Biochemist: Which surface of the target does this antibody Fv cover?

Structural biologist: A patch of helices and loops, bordered by strands, on the small subunit of bacterial 3-isopropylmalate dehydratase. All structures and outcomes here are computed rather than measured, so real binding may differ.

Biochemist: The target sequence is: MMKGKAHCYPRDHINTDEIIPARYLNMDQERELAAHAMEDIDKTFVKKVNEGDFIVAGEDFGCGSSREHAVWALRGAGIRAVIAGSFARIFYRNCINNGFLAVECPEAVQKVHTGDSLTIDVKSGKILNETKQESYTFTPVPDFALQILESGGLMKTIIQKVKA

The starting Fv is: VH: QVHLQQSGAELLRPGTSVKMSCKASGYTFTDHFIGWTKQRPGHGLEWIGDIDPLDGFINYNEKFKGKATLTADKSSSTAYMQFSSLTSEDSAIYYCARILILEKGTFIMDYWGQGTSVTVSS VL: DIILTQDELSNPVTSGESVSISCRSSKSLLELPGKSTFNWFLQRPGQSPQLLIYLISKRFSGVSDRFSGSGSGTDFTLEISRVKAEDVGVYYCQQDNNSRSTFGGGTKLEIK

Predicted complex (target, then binder):
């Protein structure tokens, strides 16, 4: 069960340059990138986000380049999951590989507003909007992705399987 | 040229409420958060919360949730803080300050109001 | 919550001397999740606080180069060289982690 507040950007095609500007890609520390997360969309994002919060966005979130820095920036800023109408394929794979949750839920995109308190239950595939007293159902996460998310990323999953 | 003008001193009874104001001038009001701090005599500074006047987004110190209410009126370039259920522990000087967002996500309180003195008498 | 502790200065300072003001954090700011910053303020008698130093060591616009900040982790220091009468007041350290700010208790600077 994940609990946090929503930060809504209901625009389609939010690209990786908007998530983390290319001018910061020489940084390799998650905390350094986090200070600039979403900077070109909303310069106040890093002030408003708290640990455990969520992004809510439109279609094709994470389009553009394949850079993993976008995932690192969002996670470092305290974002626990992105809820979107859909994700760019490479961004979605980067999320799974880094143990970061990406949730496809078009209904939430239409109904959630910034500041709403959400609870996400990954196993049941439900999002509870505690502010609005609503519930949304999202596409269940595939079992292979759940294993990677629970282990904290692809490399950690491989290490655990070798030791077992 | 940036100036934050706060409302005057208040003398109040326990159990009542107070609403104080912070009028901004010399900059675009909606471009910056307004933060609020409490200073009791002989004590340091205590952060209460801050508000984005553009959309009304608020960060509260958990200690002041339910006690403090932050609002902003874009048309008058004025931020407000309301305290409810006043006690003697609420007697303090309350400051508003402009919050500037700089590179690397740095948030600084660069310009402060003159303070509003609140006294709660028993 | 992150507690910032500031010590009192043991003696009033002679004009022209240098002074160091310390601030200790209850938790390492390098080990906290998310975003952190560390600032210094001066409150002169009868005035509101004014920003001196931000991001540990960067001087705010118009602040004299007699002020410098340093530190990391849990230990932070404000240095004031060639102390002047205008430096009298209370110095506060401040940390912000994920938009949750705390201040130190203040260090009073007096000149004899």
């Amino acid at each position: 069960m994940m609990k946090g507040k929503a930060h809504c950007y209901p625009r389609d095609h939010i690209n990786t340059d908007e998530i983390i500007p290319a001018r910061y890609l020489n940084m390799d520390q998650e905390r350094e990138l986090a200070a600039h997360a979403m900077e070109d969309i909303d310069k106040t994002f890093v002030k408003k986000v708290n640990e455990g919060d969520f992004i809510v966005a439109g279609e094709d979130f994470g389009c553009g380049s394949s850079r993993e820095h976008a995932v690192w920036a969002l996670r470092g800023a305290g974002i626990r999951a992105v809820i979107a109408g859909s994700f760019a394929r490479i961004f979605y794979r980067n999320c799974i590989n880094n143990g970061f949750l990406a949730v496809e839920c078009p209904e939430a995109v239409q109904k959630v507003h910034t500041g709403d308190s959400l609870t996400i239950d990954v196993k049941s595939g439900k999002i509870l909007n505690e502010t609005k007293q609503e519930s949304y159902t999202f596409t269940p996460v595939p079992d292979f992705a759940l294993q990677i998310l629970e282990s904290g990323g692809l490399m950690k999953t491989i290490i655990q399987k070798v030791k077992a | 040229q940036v100036h934050l003008q706060q409302s005057g001193a208040e003398l109040l009874r326990p159990g009542t409420s107070v609403k104080m104001s912070c009028k901004a001038s010399g900059y675009t009001f909606t471009d910056h958060f307004i933060g609020w701090t409490k200073q009791r005599p002989g004590h340091g500074l205590e952060w209460i919360g801050d508000i984005d006047p553009l959309d009304g987004f608020i960060n509260y110190n958990e200690k002041f949730k339910g006690k403090a209410t932050l609002t902003a009126d874009k048309s008058s370039s004025t931020a407000y803080m309301q305290f409810s259920s006043l006690t003697s522990e609420d007697s303090a000087i309350y400051y508003c300050a402009r919050i500037l967002i700089l590179e690397k996500g740095t948030f600084i309180m660069d310009y402060w109001g003159q303070g509003t003195s609140v006294t709660v008498s028993s | 919550d992150i507690i910032l502790t500031q010590d009192e200065l043991s003696n009033p300072v002679t004009s022209g001397e240098s002074v160091s003001i310390s601030c200790r954090s209850s938790k390492s700011l390098l080990e906290l999740p998310g975003k952190s910053t560390f600032n210094w303020f001066l409150q002169r008698p009868g005035q509101s606080p004014q920003l001196l130093i931000y991001l540990i060591s960067k001087r705010f616009s118009g602040v004299s180069d007699r002020f410098s900040g340093s530190g990391s982790g849990t230990d932070f220091t404000l240095e004031i060289s060639r102390v002047k009468a205008e430096d009298v007041g209370v110095y506060y350290c401040q940390q912000d982690n994920n938009s949750r700010s705390t201040f130190g208790g203040g260090t009073k600077l007096e000149i004899k």

Numbering runs sequentially along each chain, with binder residues marked heavy or light. Does heavy D55M reduce predicted affinity?

Structural biologist: Yes, it is predicted to reduce it. In CDR-H2, heavy D55 forms a salt bridge with target K48. Methionine has no charge to offer that lysine, which may be why the variant has no reliable pose.

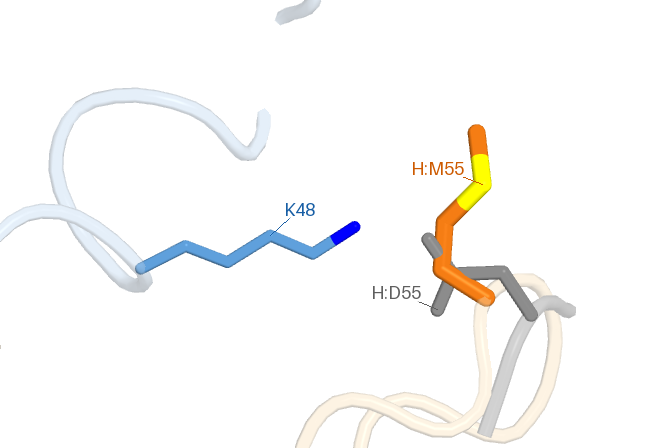
Heavy D55M overlaid on the earlier pose near target K48, with the old side chain gray, the new one orange and target residues blue. The close-ups each come from a single predicted structure, whose polar contacts are dashed; only those that persist from model to model count as bonds in the text.

Biochemist: How does modelled binding shift, if at all, with heavy I99Q/light R100K?

Structural biologist: It shifts downward in the model. Heavy I99 in CDR-H3 rests against target K47, while light R100 in CDR-L3 only grazes target N50. The new pair yields no dependable placement. Polar glutamine may suit the lysine's hydrocarbon stem less well, but either mutation could be responsible.

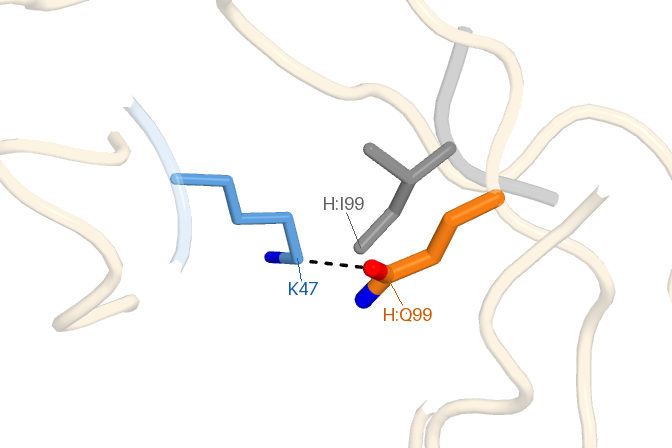
Heavy I99Q beside target K47.

Biochemist: With heavy D50E/F57E, would the complex be more or less stable?

Structural biologist: Less stable, by prediction. Both sit in CDR-H2, where heavy D50 pairs with target K47 and heavy F57 lies against target H7, K48 and T114. The variant's position is uncertain. One glutamate lengthens a salt-bridging side chain and the other replaces an aromatic surface, and their effects can't be separated.

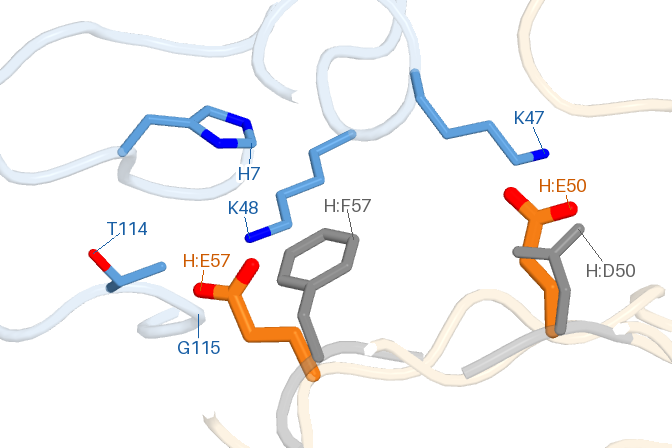
Heavy D50E/F57E overlaid on the earlier pose, with target H7, K47, K48, T114 and G115.

Biochemist: Suppose I say heavy F57G/light R100N would impair recognition. True?

Structural biologist: True, predicted recognition suffers, and no clear pose emerges. Glycine removes the ring covering target H7, K48 and T114. That seems costlier than altering light R100's glancing contact with target N50, though neither mutation appears alone.

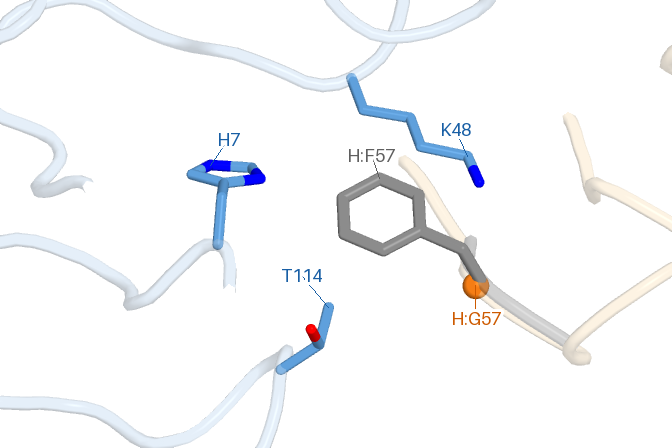
Heavy F57G overlaid on the earlier pose, with target H7, K48 and T114.

Biochemist: Does light P33Q/G34F show enhanced affinity over the current lead, still the starting design?

Structural biologist: Yes, predicted affinity is greatly enhanced, and this becomes the current lead. In CDR-L1, light G34 only brushes target R31 and G76, whereas phenylalanine settles against target R31, A34, A35 and V46. The ring plausibly covers nonpolar surface that glycine leaves bare. Light position 33 makes no lasting contact either way, though losing proline could reshape the loop. Elsewhere, light K35 gains a hydrogen bond to the target V49 backbone, heavy K104 meets target A35, and heavy I99 leaves target K47.

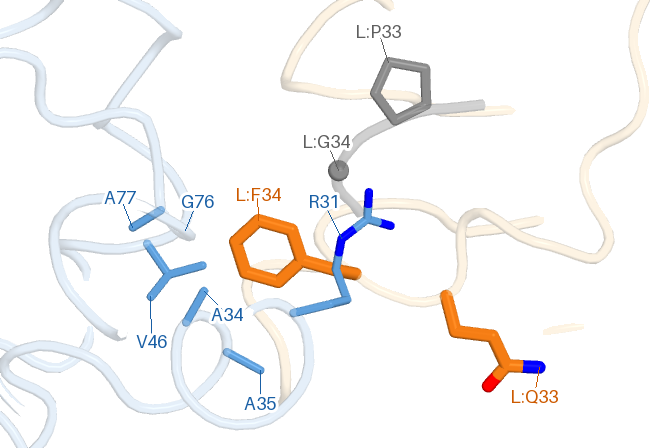
Light P33Q/G34F, with the old binder overlaid on the new pose, near target R31, A34, A35 and V46.

Biochemist: What would you expect from heavy F33Y?

Structural biologist: Expect much weaker binding. Heavy F33 in CDR-H1 nestles against target T44, K47 and K48, but with tyrosine the model finds no convincing arrangement. The added hydroxyl may crowd the site, although the contacts don't establish that.

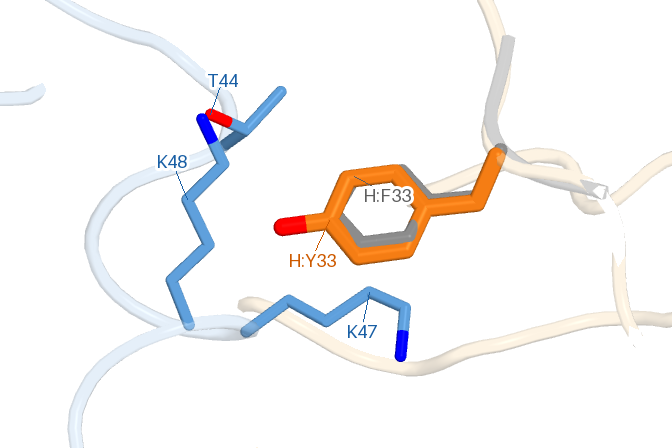
Heavy F33Y overlaid on the earlier pose, with target T44, K47 and K48.

Biochemist: Does heavy F33E reduce predicted affinity?

Structural biologist: No, it raises it in the model, and the mutation is kept. Glutamate gives up the ring's contacts with target T44 and K48, but still lies along target K47 and adds a salt bridge to it. A slimmer side chain of opposite charge apparently suits this lysine better than either aromatic ring.

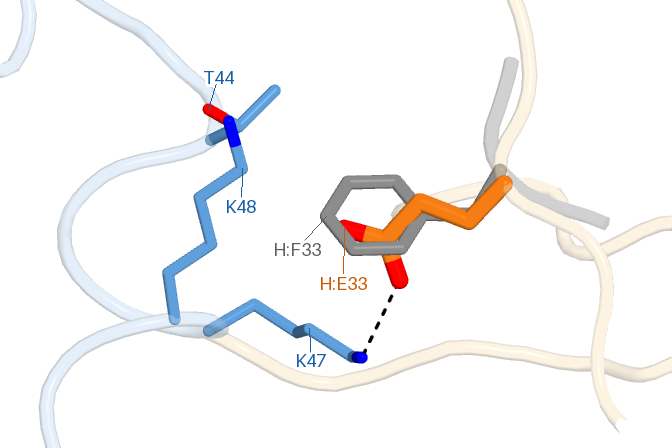
Heavy F33E among target T44, K47 and K48.

Biochemist: Which way, if any, does binding shift with light S99N?

Structural biologist: Upward, the prediction says, so it joins the current lead. Light S99 in CDR-L3 hydrogen-bonds to the backbone of target K47. Asparagine preserves that bond and adds others to target K47 and N50, probably because its amide reaches farther and can both donate and accept.

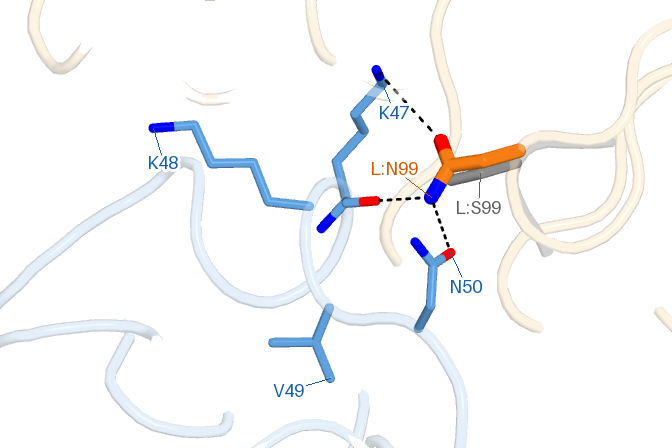
Light S99N beside target K47, K48, V49 and N50.

Biochemist: Would light F34G/N99S make the complex more or less stable?

Structural biologist: Far less stable, as modelled, with no trustworthy pose. These reversions remove both the ring against target R31, A34, A35 and V46 and the amide bonding to target K47 and N50. Light Q33 and heavy E33 remain, but apparently cannot compensate.

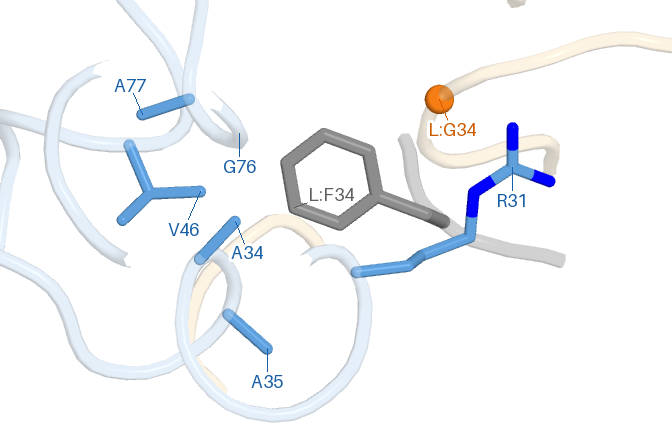
Light F34G overlaid on the earlier pose, near target R31, A34, A35 and V46.

Biochemist: Is it true that heavy D52Y/N59F would impair recognition?

Structural biologist: True, and severely in the prediction. In CDR-H2, heavy D52 touches target K48 and forms a salt bridge with it, while heavy N59 now hydrogen-bonds to target N50. With both replaced, the binder has no settled position. Bulky rings probably fit this polar patch poorly, though I can't divide the loss between them.

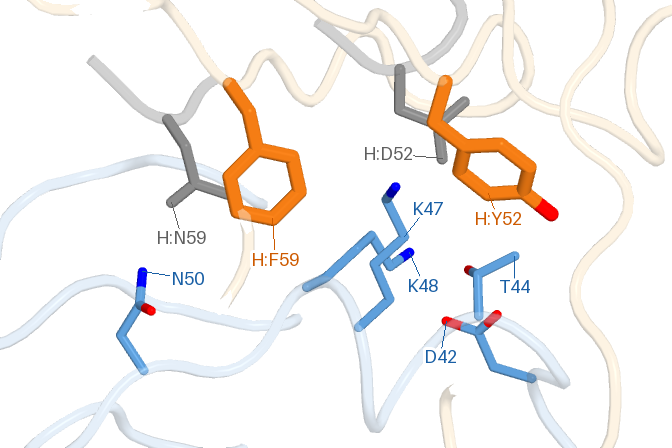
Heavy D52Y/N59F near target D42, T44, K47, K48 and N50.

Biochemist: Does heavy G105D/F107L enhance affinity over the current lead?

Structural biologist: No, computed affinity is sharply diminished. In CDR-H3, heavy G105 skims target V46 and K47, and heavy F107 leans on target K47. The variant cannot be placed with confidence. Aspartate might crowd or strain the loop, or leucine might cover the lysine less well than a flat ring.

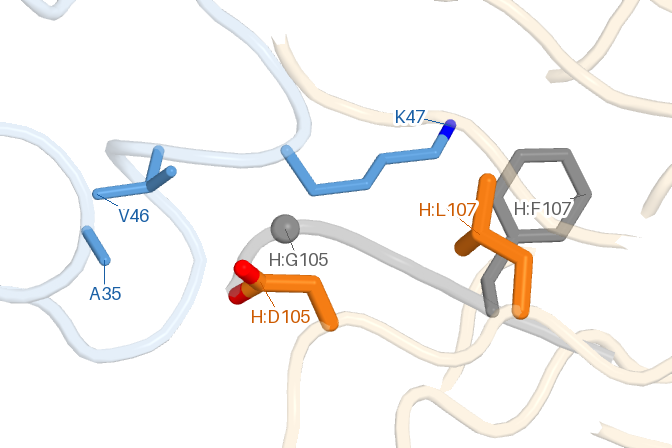
Heavy G105D/F107L overlaid on the earlier pose, with target A35, V46 and K47.

Biochemist: What would you expect if light F34A were applied?

Structural biologist: Weaker binding is likely. Alanine keeps none of the ring's steady contacts with target R31, A34, A35 and V46, although heavy K104 picks up target H36. This single mutation shows that the phenylalanine itself contributes in the model, presumably because a methyl group cannot span that surface.

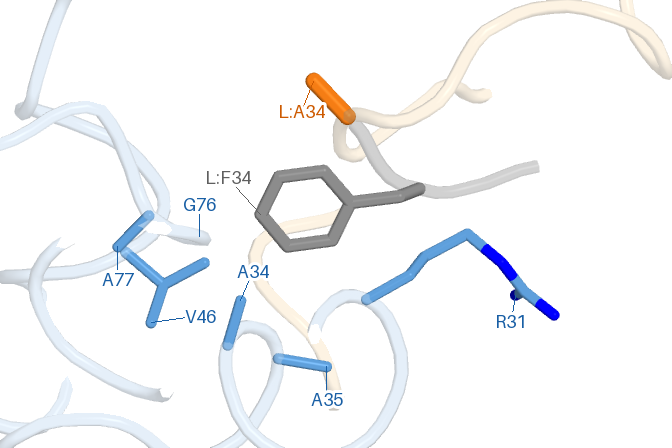
Light F34A facing target R31, A34, A35 and V46.

Biochemist: Does heavy K104L/F107L reduce predicted affinity?

Structural biologist: Yes, it is expected to fall steeply. These CDR-H3 residues contact target A35 and K47 respectively, and the two leucines give no credible pose. Both variants containing heavy F107L fare badly, which casts suspicion on losing that ring, but each carries a second mutation.

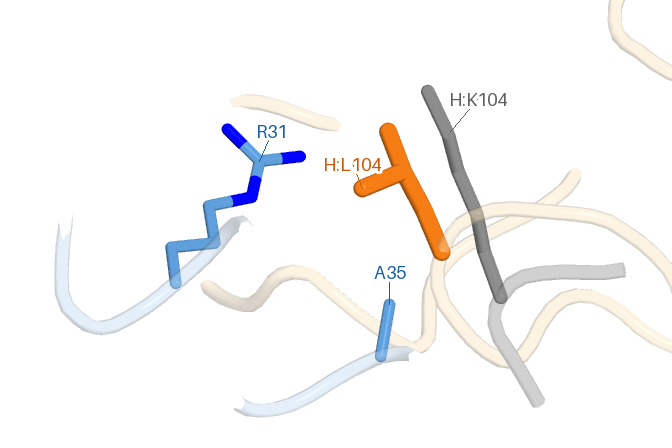
Heavy K104L near target R31 and A35.

Biochemist: How does binding shift, if at all, with heavy I108A/light K35R?

Structural biologist: It is predicted to shift upward, and both mutations are carried forward. Light K35 in CDR-L1 hydrogen-bonds to the backbones of target V46 and V49. Arginine keeps those bonds and adds one to the target A77 backbone, as suits a group with several donors. Its packing moves from target V46 and K47 to V49.

Heavy position 108 in CDR-H3 has no steady target contact before or after, but could act indirectly, so the credit stays with the pair. Elsewhere, heavy D31 gains a salt bridge with target K43, while heavy D52 comes near the like-charged target D42. Heavy I58 loses a backbone hydrogen bond to target K5, and heavy K104 leaves target A35.

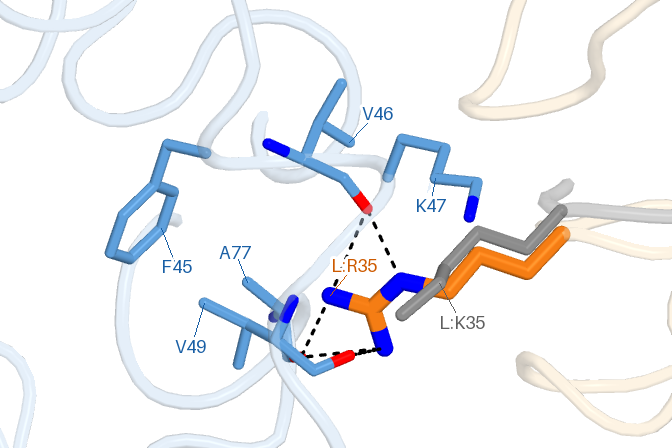
Light K35R beside target F45, V46, K47, V49 and A77.

Biochemist: With heavy D50M, would the complex be more or less stable?

Structural biologist: Much less stable, according to the model, and its geometry is unresolved. Methionine cannot reproduce heavy D50's salt bridge with target K47. Heavy E33 pairs with the same lysine, but seemingly isn't enough alone.

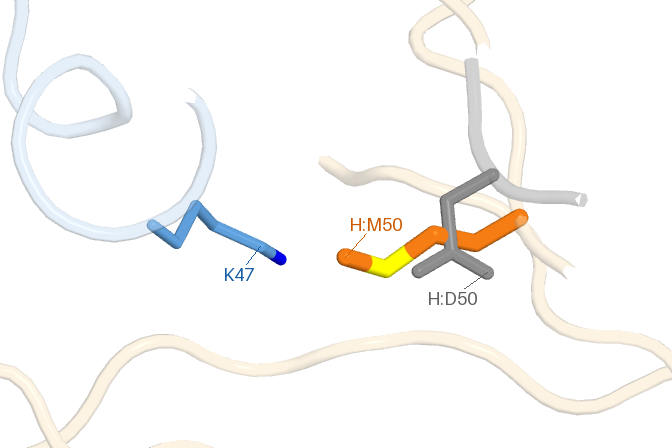
Heavy D50M beside target K47.

Biochemist: Which design is best overall?

Structural biologist: The one carrying heavy F33E/I108A and light P33Q/G34F/K35R/S99N. It is predicted to bind far better than the start, with a confidently modelled interface.

Its sequence is: VH: QVHLQQSGAELLRPGTSVKMSCKASGYTFTDHEIGWTKQRPGHGLEWIGDIDPLDGFINYNEKFKGKATLTADKSSSTAYMQFSSLTSEDSAIYYCARILILEKGTFAMDYWGQGTSVTVSS VL: DIILTQDELSNPVTSGESVSISCRSSKSLLELQFRSTFNWFLQRPGQSPQLLIYLISKRFSGVSDRFSGSGSGTDFTLEISRVKAEDVGVYYCQQDNNNRSTFGGGTKLEIK

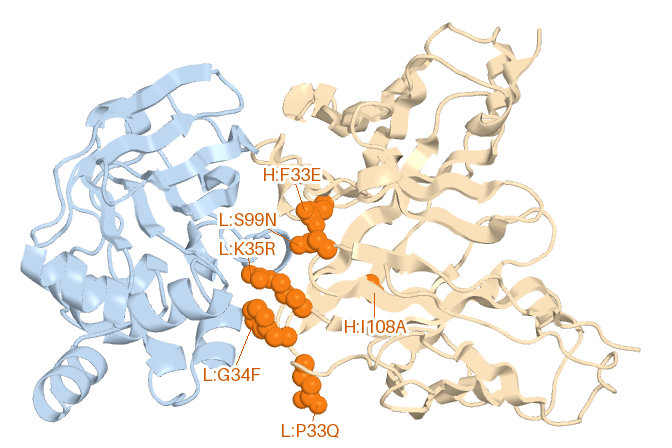
The final complex, with the target pale blue, the binder pale orange and side chains that differ from the start as orange spheres.

Biochemist: So what does this target want from a binder?

Structural biologist: The predictions favor acids around its lysines: heavy E33 and D50 for target K47, heavy D52 and D55 for target K48, and heavy D31 for target K43. They favor a large nonpolar side chain at light 34, with arginine at light 35 and asparagine at light 99 bonding to the target's backbone. Heavy F57, N59, I99 and F107 look worth keeping, though they are only changed in paired mutations.

They argue against methionine at heavy 50 or 55, tyrosine at heavy 33, bulky rings at heavy 52 and 59 together, and a small residue at light 34.